The target is an antibiotic biosynthesis monooxygenase from Aliikangiella, or possibly one domain of it: MIRVIIERQINDGCFHDYLDLIRRARKQATAIDGFIAGELLHEKSNENHAVIISSWENCESWESWLNSEERKAVMSDMRPLLENDEKITVLESSQLLS

The starting binder is an antibody Fv with a heavy and a light chain: VH: QVQLQQSGADLVRPGASVKLSCTASGFTITDDYIHWVKQRPEQGLEWIGRIFTLFDETKYAPKFQDKATLTADTSSNTAYLQLSSLTSEDTAVYYCGRFDKSASWGQGTTLTVSS VL: DIVMTQSQKLMSTSVGDRVSITCKASQIVNVLLAWYQQKPGQSPKPLIYLASNRHTGVPDRFTGSGSGTDFTLTINNVQSDDLADYFCLQLKNSPYTFGAGTKLELK

This is the structural model for those sequences.
Amino acid sequence: MIRVIIERQINDGCFHDYLDLIRRARKQATAIDGFIAGELLHEKSNENHAVIISSWENCESWESWLNSEERKAVMSDMRPLLENDEKITVLESSQLLS
Amino acid sequence: QVQLQQSGADLVRPGASVKLSCTASGFTITDDYIHWVKQRPEQGLEWIGRIFTLFDETKYAPKFQDKATLTADTSSNTAYLQLSSLTSEDTAVYYCGRFDKSASWGQGTTLTVSS
Amino acid sequence: DIVMTQSQKLMSTSVGDRVSITCKASQIVNVLLAWYQQKPGQSPKPLIYLASNRHTGVPDRFTGSGSGTDFTLTINNVQSDDLADYFCLQLKNSPYTFGAGTKLELK
């Protein structure tokens, strides 16, 4: 199991359009084999700093979504709503705390 | 069908306050920003501010910060614009609307401030 | 405040013509630019969002283009129903600001 953190700074006033895209993306991602869970969060003091924390069975499942035509279409619609490029961090358990 | 229905035309005296309404159908006002815009023939369109109840957020253009108050009643699916200390400069058509991909505007409310 | 300049206040045209209405921002707005149509006694009608995307129901003869500071609304094959005022709106920075408008009328 891996975790993927996606950070985005949404242009002021664009959060509704962003939410609509995330609803579409979530429906599509849940259909990918190896998707486990996902949660959309925002920074409490900066609501336009959106964070997705997702869990996938393995890197191959995540990369299947990342490189899908469905995700590419969502990202094409999303890019104008962002102040800058998204930051993606792929994480695995360090096994040091279990 | 998405619709924003605004309150009817109003004639008020200088110094009074007025509260204009904007009732949404086909969507829930908690789901989007509701913007307010003032239109005068010689001054064009001016953005007054917006309300987004999801974040408990209101934002105003600086020139309207002491003139306008934006509120919403989620139970009636209605947004409000209150204008205080009315002068002849407040005579205008006022619109509520959404600005994004789902953009739609109310029919406008004509406010006349006259002695 | 970002100033939106529509240099042409009035444009005269004929049915069937191609017209281009311009809008220039005083600061970079990327593609956070919308176009509206307004006829007398009516509310503004959304035409274009994010500089180039047509709203539902807008004929494909309306085309938005540009990014950064320079934007164009092009109307191909002008119809009599297209005679109206046209406004740009920037959505990059609060306060959001409109152009002063361009009136399109028949010769």

Numbering runs sequentially along each chain, without an antibody scheme. Binder residues are labelled heavy or light, and all others belong to the target. Every structure and every effect on binding here is computed, not measured.

The site centres on a loop and the start of a helix, from target Asn11 to Asp20. Heavy Arg50 and Lys59 form salt bridges with target Asp12, while heavy Asp32 hydrogen-bonds to target His16. Heavy Phe55 rests against target Phe15, His42 and Glu47, and the light chain reaches target Asn11, Asp12 and Pro80. The starting Fv is our first working design.

We begin with heavy Asp32Gly + heavy Asp100Thr, and predicted affinity falls sharply. The variant has no reliable placement on the target, so only the old contacts can guide us. Glycine cannot keep the side-chain hydrogen bond and packing that heavy Asp32 gives target His16, while threonine removes a negative charge near target Asp17. The first loss is a plausible cause, but the pair does not separate the two effects. Neither mutation is kept.

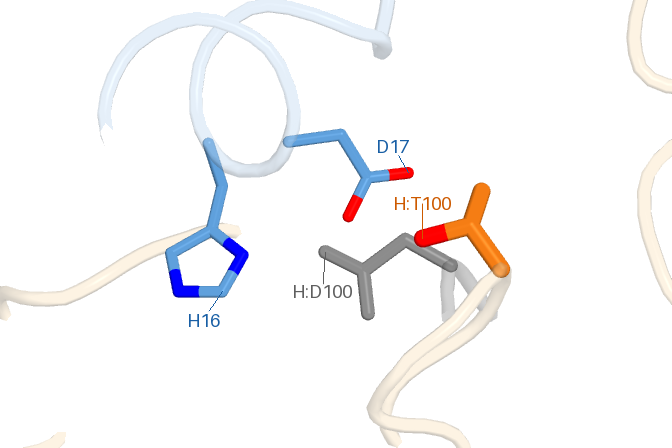
Heavy Asp100Thr is overlaid on the earlier pose, with the old side chain gray, the new one orange, and target His16 and Asp17 blue. Only one of the repeated predictions is pictured each time, with dashes for its possible hydrogen bonds; the description keeps to bonds found in a majority of the models.

Heavy Phe52Ile, in CDR-H2, is predicted to bind far more weakly and is dropped. The phenylalanine only grazes target Phe15, yet with isoleucine no convincing complex emerges. So faint a contact hardly explains the loss, although the ring may also support the shape of its own loop.

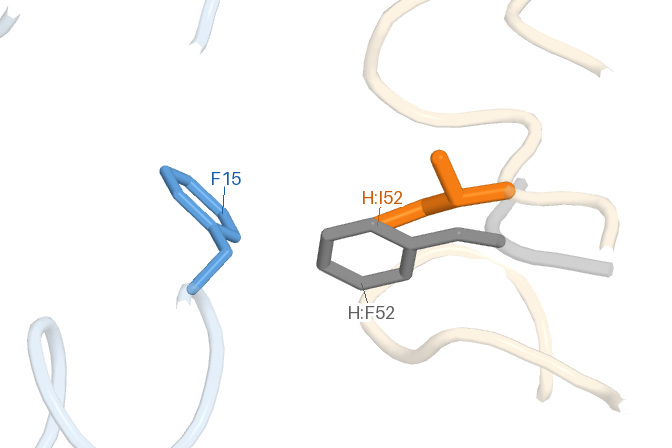
Heavy Phe52Ile is shown beside target Phe15.

With heavy Glu57Arg + heavy Asp100Tyr, the modelled interaction gets much weaker. The two original acids lie near target Asp12 and Asp17 respectively, so both mutations remove a possible repulsion. Even so, the binding geometry becomes uncertain. One or both of the larger side chains may fail to fit, and the working design stays as it is.

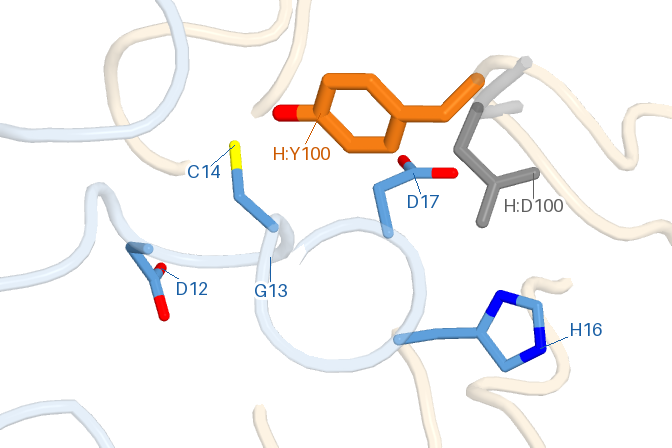
Heavy Asp100Tyr appears with target Asp12, Gly13, Cys14, His16 and Asp17.

The next step, heavy Thr58Ile + light Asn30Glu, is predicted to be beneficial. Heavy position 58, in CDR-H2, has no lasting contact with the target before or after. Light position 30, in CDR-L1, goes from no consistent contact to brushing target Asn11. These contacts do not explain the gain, and neither mutation can be credited alone. Both enter the working design.

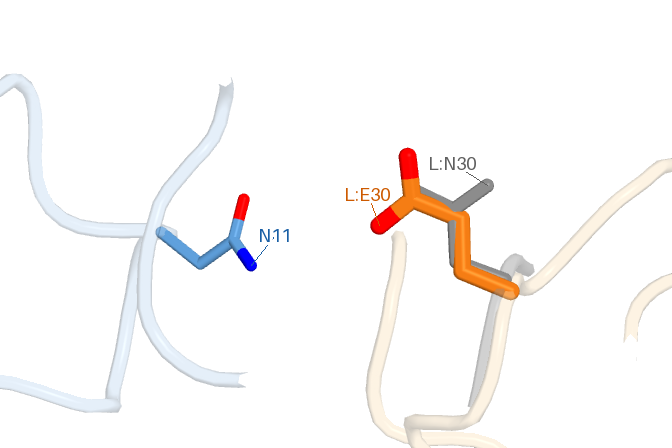
Light Asn30Glu is drawn next to target Asn11.

Heavy Ser102Lys, in CDR-H3, is expected to hurt badly. The small serine sits just within reach of target His16, Asp17 and Asp20. Lysine might seem a natural partner for those two acids, but the variant cannot be placed with confidence. Its length may be hard to accommodate here, and serine stays.

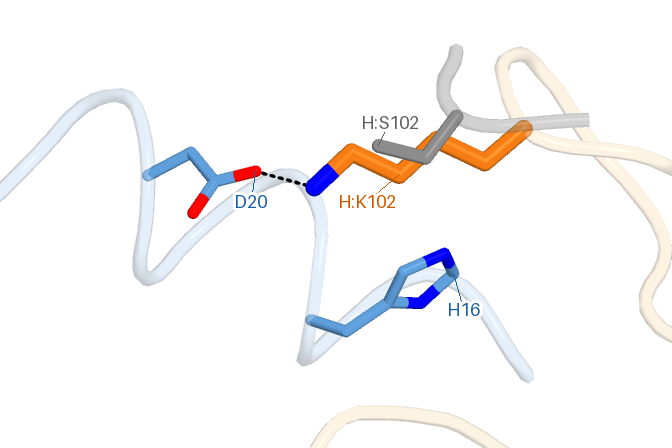
Heavy Ser102Lys is shown with target His16 and Asp20.

After heavy Phe52Tyr + heavy Glu57Leu, predicted affinity falls steeply. In the working design, heavy Phe52 now packs against target Phe15, and heavy Glu57 still lies near target Asp12. The variant gives no dependable complex and is set aside. An added hydroxyl could disturb the aromatic contact, or the glutamate could have a role among the basic residues of CDR-H2. This step cannot tell which.

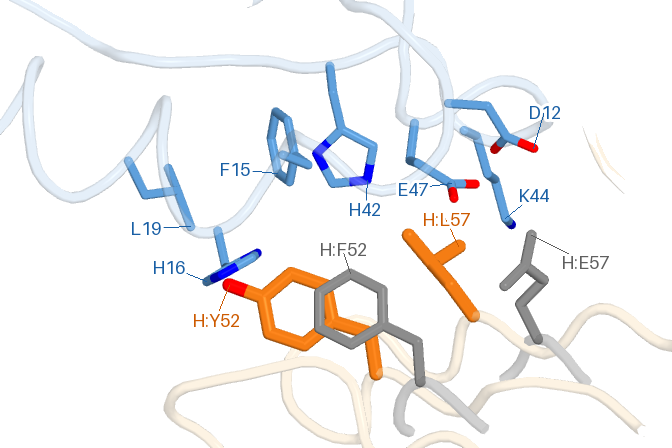
Heavy Phe52Tyr + heavy Glu57Leu is drawn among target Asp12, Phe15, His16, Leu19, His42, Lys44 and Glu47.

Heavy Leu54Tyr + light Leu32Val is predicted to bind much more weakly. The tyrosine settles against target Phe15 and Leu19, where leucine only skimmed Leu19, but the shorter valine loses its hold on target Asn11. Elsewhere, heavy Tyr33 gains contact with target His16. However, heavy Asp100 loses its hydrogen bond to that histidine and its packing against target Asp17, and the backbone of heavy Lys101 lets go of the same aspartate. The added packing apparently cannot pay for these losses, and the pair is dropped.

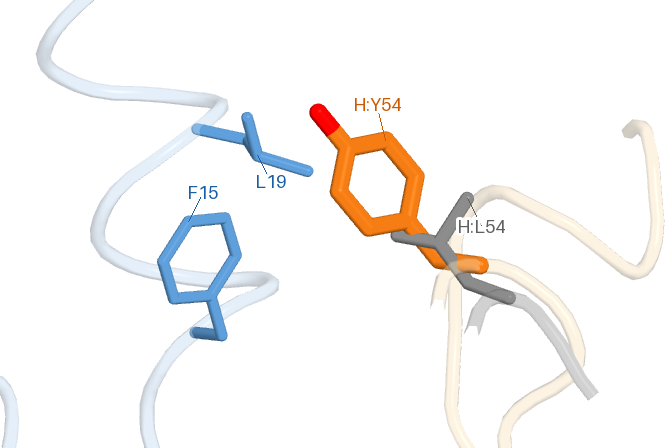
Heavy Leu54Tyr appears beside target Phe15 and Leu19.

For heavy Phe52Pro + light Leu32Tyr, the predicted effect is strongly deleterious. The original residues lie against target Phe15 and Asn11 respectively, and the variant has no well-defined binding mode. Proline removes an aromatic ring and constrains the backbone, while tyrosine needs more room than leucine. Either could be responsible, and neither is kept.

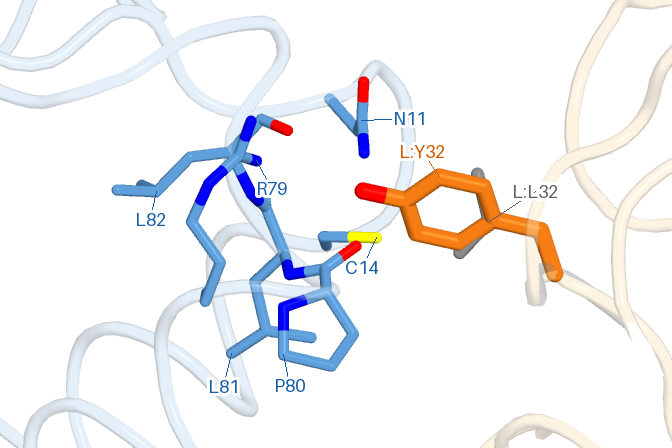
Light Leu32Tyr is overlaid on the earlier pose with target Asn11, Cys14, Arg79, Pro80, Leu81 and Leu82.

Light Leu50Arg, in CDR-L2, makes the modelled interaction weaker. Leucine covers the nonpolar side chains of target Pro80 and Leu81, whereas arginine forms a salt bridge with target Asp17. Meanwhile, the hydrogen bonds from heavy Asp100 to target His16 and from the heavy Lys101 backbone to target Asp17 disappear. The new bridge seems to be worth less than the contacts it costs, so leucine remains.

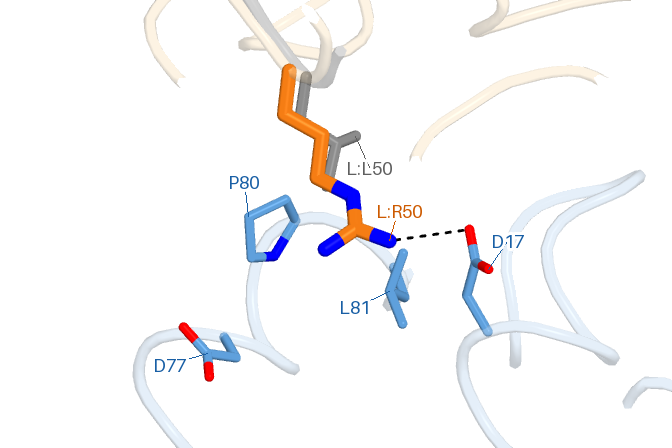
Light Leu50Arg is shown with target Asp17, Asp77, Pro80 and Leu81.

With heavy Lys59Tyr, predicted affinity falls a long way. This CDR-H2 lysine pairs with target Asp12, and a neutral ring cannot replace that salt bridge. No trustworthy complex is obtained, which suggests that the positive charge helps anchor the antibody. The lysine is retained.

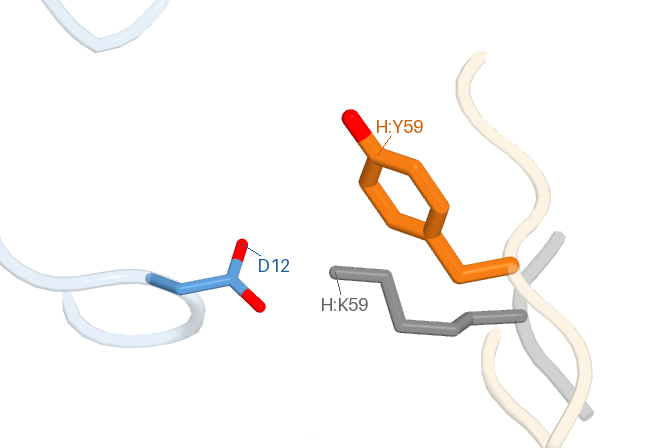
Heavy Lys59Tyr is drawn beside target Asp12.

Heavy Asp32Tyr, in CDR-H1, is predicted to be highly deleterious and is rejected. Aspartate both hydrogen-bonds to target His16 and lies against it, and with tyrosine the antibody's position becomes unclear. Because this mutation comes alone, it shows that the position itself is sensitive. A short hydrogen-bond acceptor probably suits the histidine better than a bulky ring does.

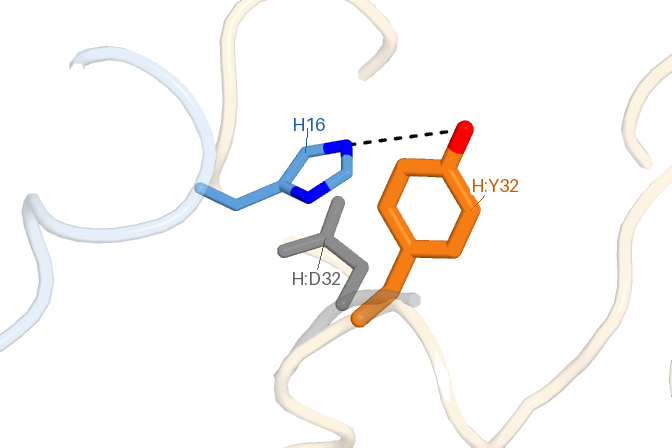
Heavy Asp32Tyr appears next to target His16.

Light Leu91Ala, in CDR-L3, is expected to hurt considerably. Both side chains make only glancing contact with target Asp12, and the differences lie elsewhere. Heavy Asp32 and Asp100 lose their hydrogen bonds to target His16, and heavy Asp100 comes away from target Asp17, although the heavy Asp31 backbone gains a bond to the histidine. The leucine, which we keep, may brace the heavy-chain loops.

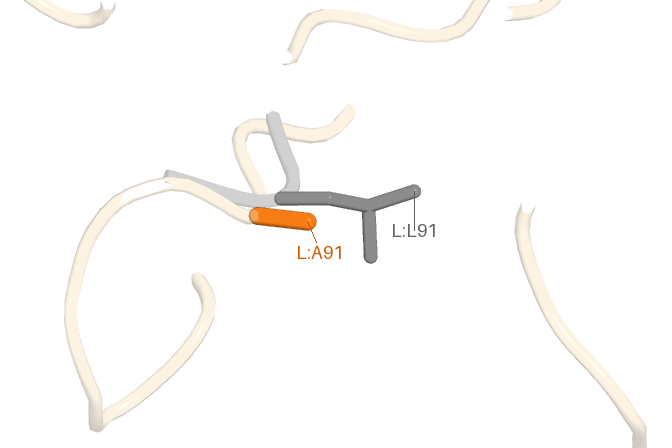
Light Leu91Ala is shown with no target residue near enough to draw.

On making heavy Tyr33Glu, the modelled interaction gets far weaker. This CDR-H1 tyrosine lies over target Gly13 and Phe15 and hydrogen-bonds to the backbone of the latter. Glutamate gives up the ring and brings negative charge toward an already acidic site. Both changes may explain why no credible complex forms, and the mutation is discarded.

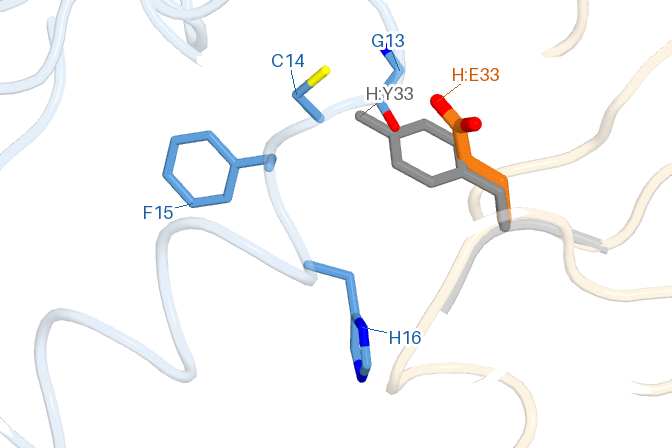
Heavy Tyr33Glu is overlaid on the earlier pose with target Gly13, Cys14, Phe15 and His16.

Light Leu50Asp + light Tyr96Arg is predicted to bind far more weakly, and its placement is unresolved. Aspartate puts a charge where leucine met target Pro80 and Leu81, a poor match for a nonpolar patch. Arginine replaces a CDR-L3 ring that lightly touches target Asp12 and Gly13 in the working design. We cannot divide the blame, and neither is carried forward.

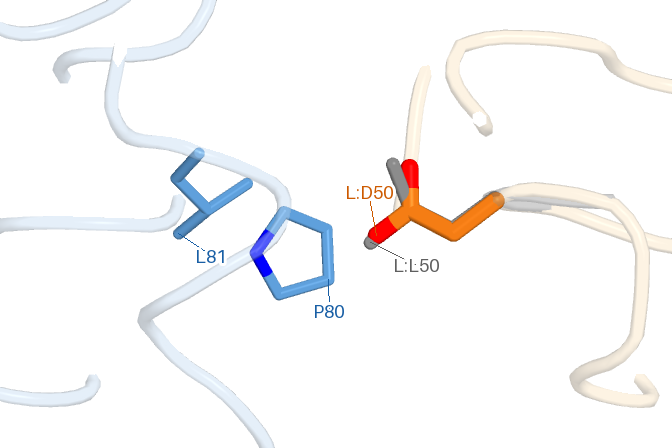
Light Leu50Asp is overlaid on the earlier pose beside target Pro80 and Leu81.

With heavy Asp100Asn, in CDR-H3, predicted affinity rises sharply. The aspartate hydrogen-bonds to target His16 and packs against it, but also presses against the like charge of target Asp17. Asparagine is nearly the same size, is neutral and can donate a hydrogen bond. It gives up the histidine contacts, keeps the packing on target Asp17 and now bonds to it. The gain probably comes from turning repulsion into attraction without adding bulk. Threonine and tyrosine also removed the charge, but they have different shapes and each came with another mutation. Heavy Asn100 joins the working design.

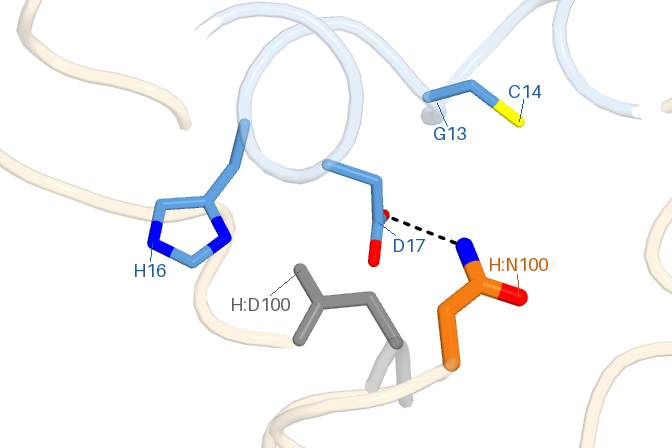
Heavy Asp100Asn is drawn with target Gly13, Cys14, His16 and Asp17.

Heavy Tyr33His + heavy Ser102Asn is predicted to be strongly deleterious. Histidine still meets target Gly13 but loses both the packing and the backbone hydrogen bond at target Phe15. Asparagine replaces the faint contacts of serine with hydrogen bonds to target His16 and Asp20. The lost tyrosine contacts may outweigh those gains, though asparagine could carry its own cost. The pair is not kept.

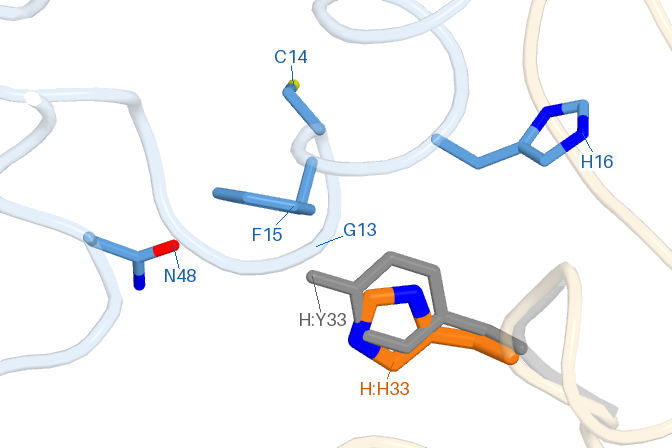
Heavy Tyr33His appears with target Gly13, Cys14, Phe15, His16 and Asn48.

The best design overall carries heavy Thr58Ile + heavy Asp100Asn + light Asn30Glu. Its interface is modelled with confidence, and it is predicted to bind far more tightly than the starting Fv.

Its sequence is: VH: QVQLQQSGADLVRPGASVKLSCTASGFTITDDYIHWVKQRPEQGLEWIGRIFTLFDEIKYAPKFQDKATLTADTSSNTAYLQLSSLTSEDTAVYYCGRFNKSASWGQGTTLTVSS VL: DIVMTQSQKLMSTSVGDRVSITCKASQIVEVLLAWYQQKPGQSPKPLIYLASNRHTGVPDRFTGSGSGTDFTLTINNVQSDDLADYFCLQLKNSPYTFGAGTKLELK

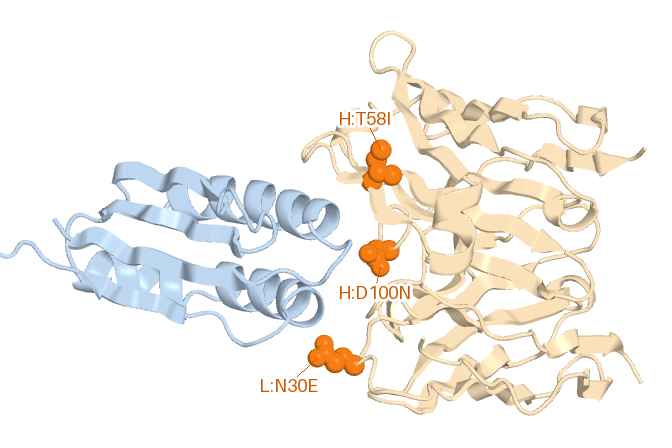
The whole final complex shows the target in pale blue and the binder in pale orange, with side chains that differ from the start as orange spheres.

What the predictions favor against this target is a close fit to the stretch from Asn11 to Asp17. Target Asp12 takes positive partners, heavy Arg50 and Lys59, along with hydrogen bonds from light Tyr96. Target Asp17 is best served by a compact neutral donor, heavy Asn100, backed by the main chain of heavy Lys101. Target His16 takes hydrogen bonds from the short heavy Asp32 and from heavy Arg98. Around target Phe15 the preference is for aromatic rings, supplied by heavy Tyr33, Phe52 and Phe55. Aliphatic side chains complete the interface, with light Val31 and Leu50 on the patch around target Pro80, and light Leu32 against target Asn11.

The predictions argue against an acid at heavy 33 or 100, a charge at light 50, a bulky ring at heavy 32, lysine at heavy 102, and the loss of heavy Lys59 or Phe52. They also favor keeping light Leu91, little as it touches the target. A new salt bridge or hydrogen bond is expected to help only when it is worth more than the contacts it displaces.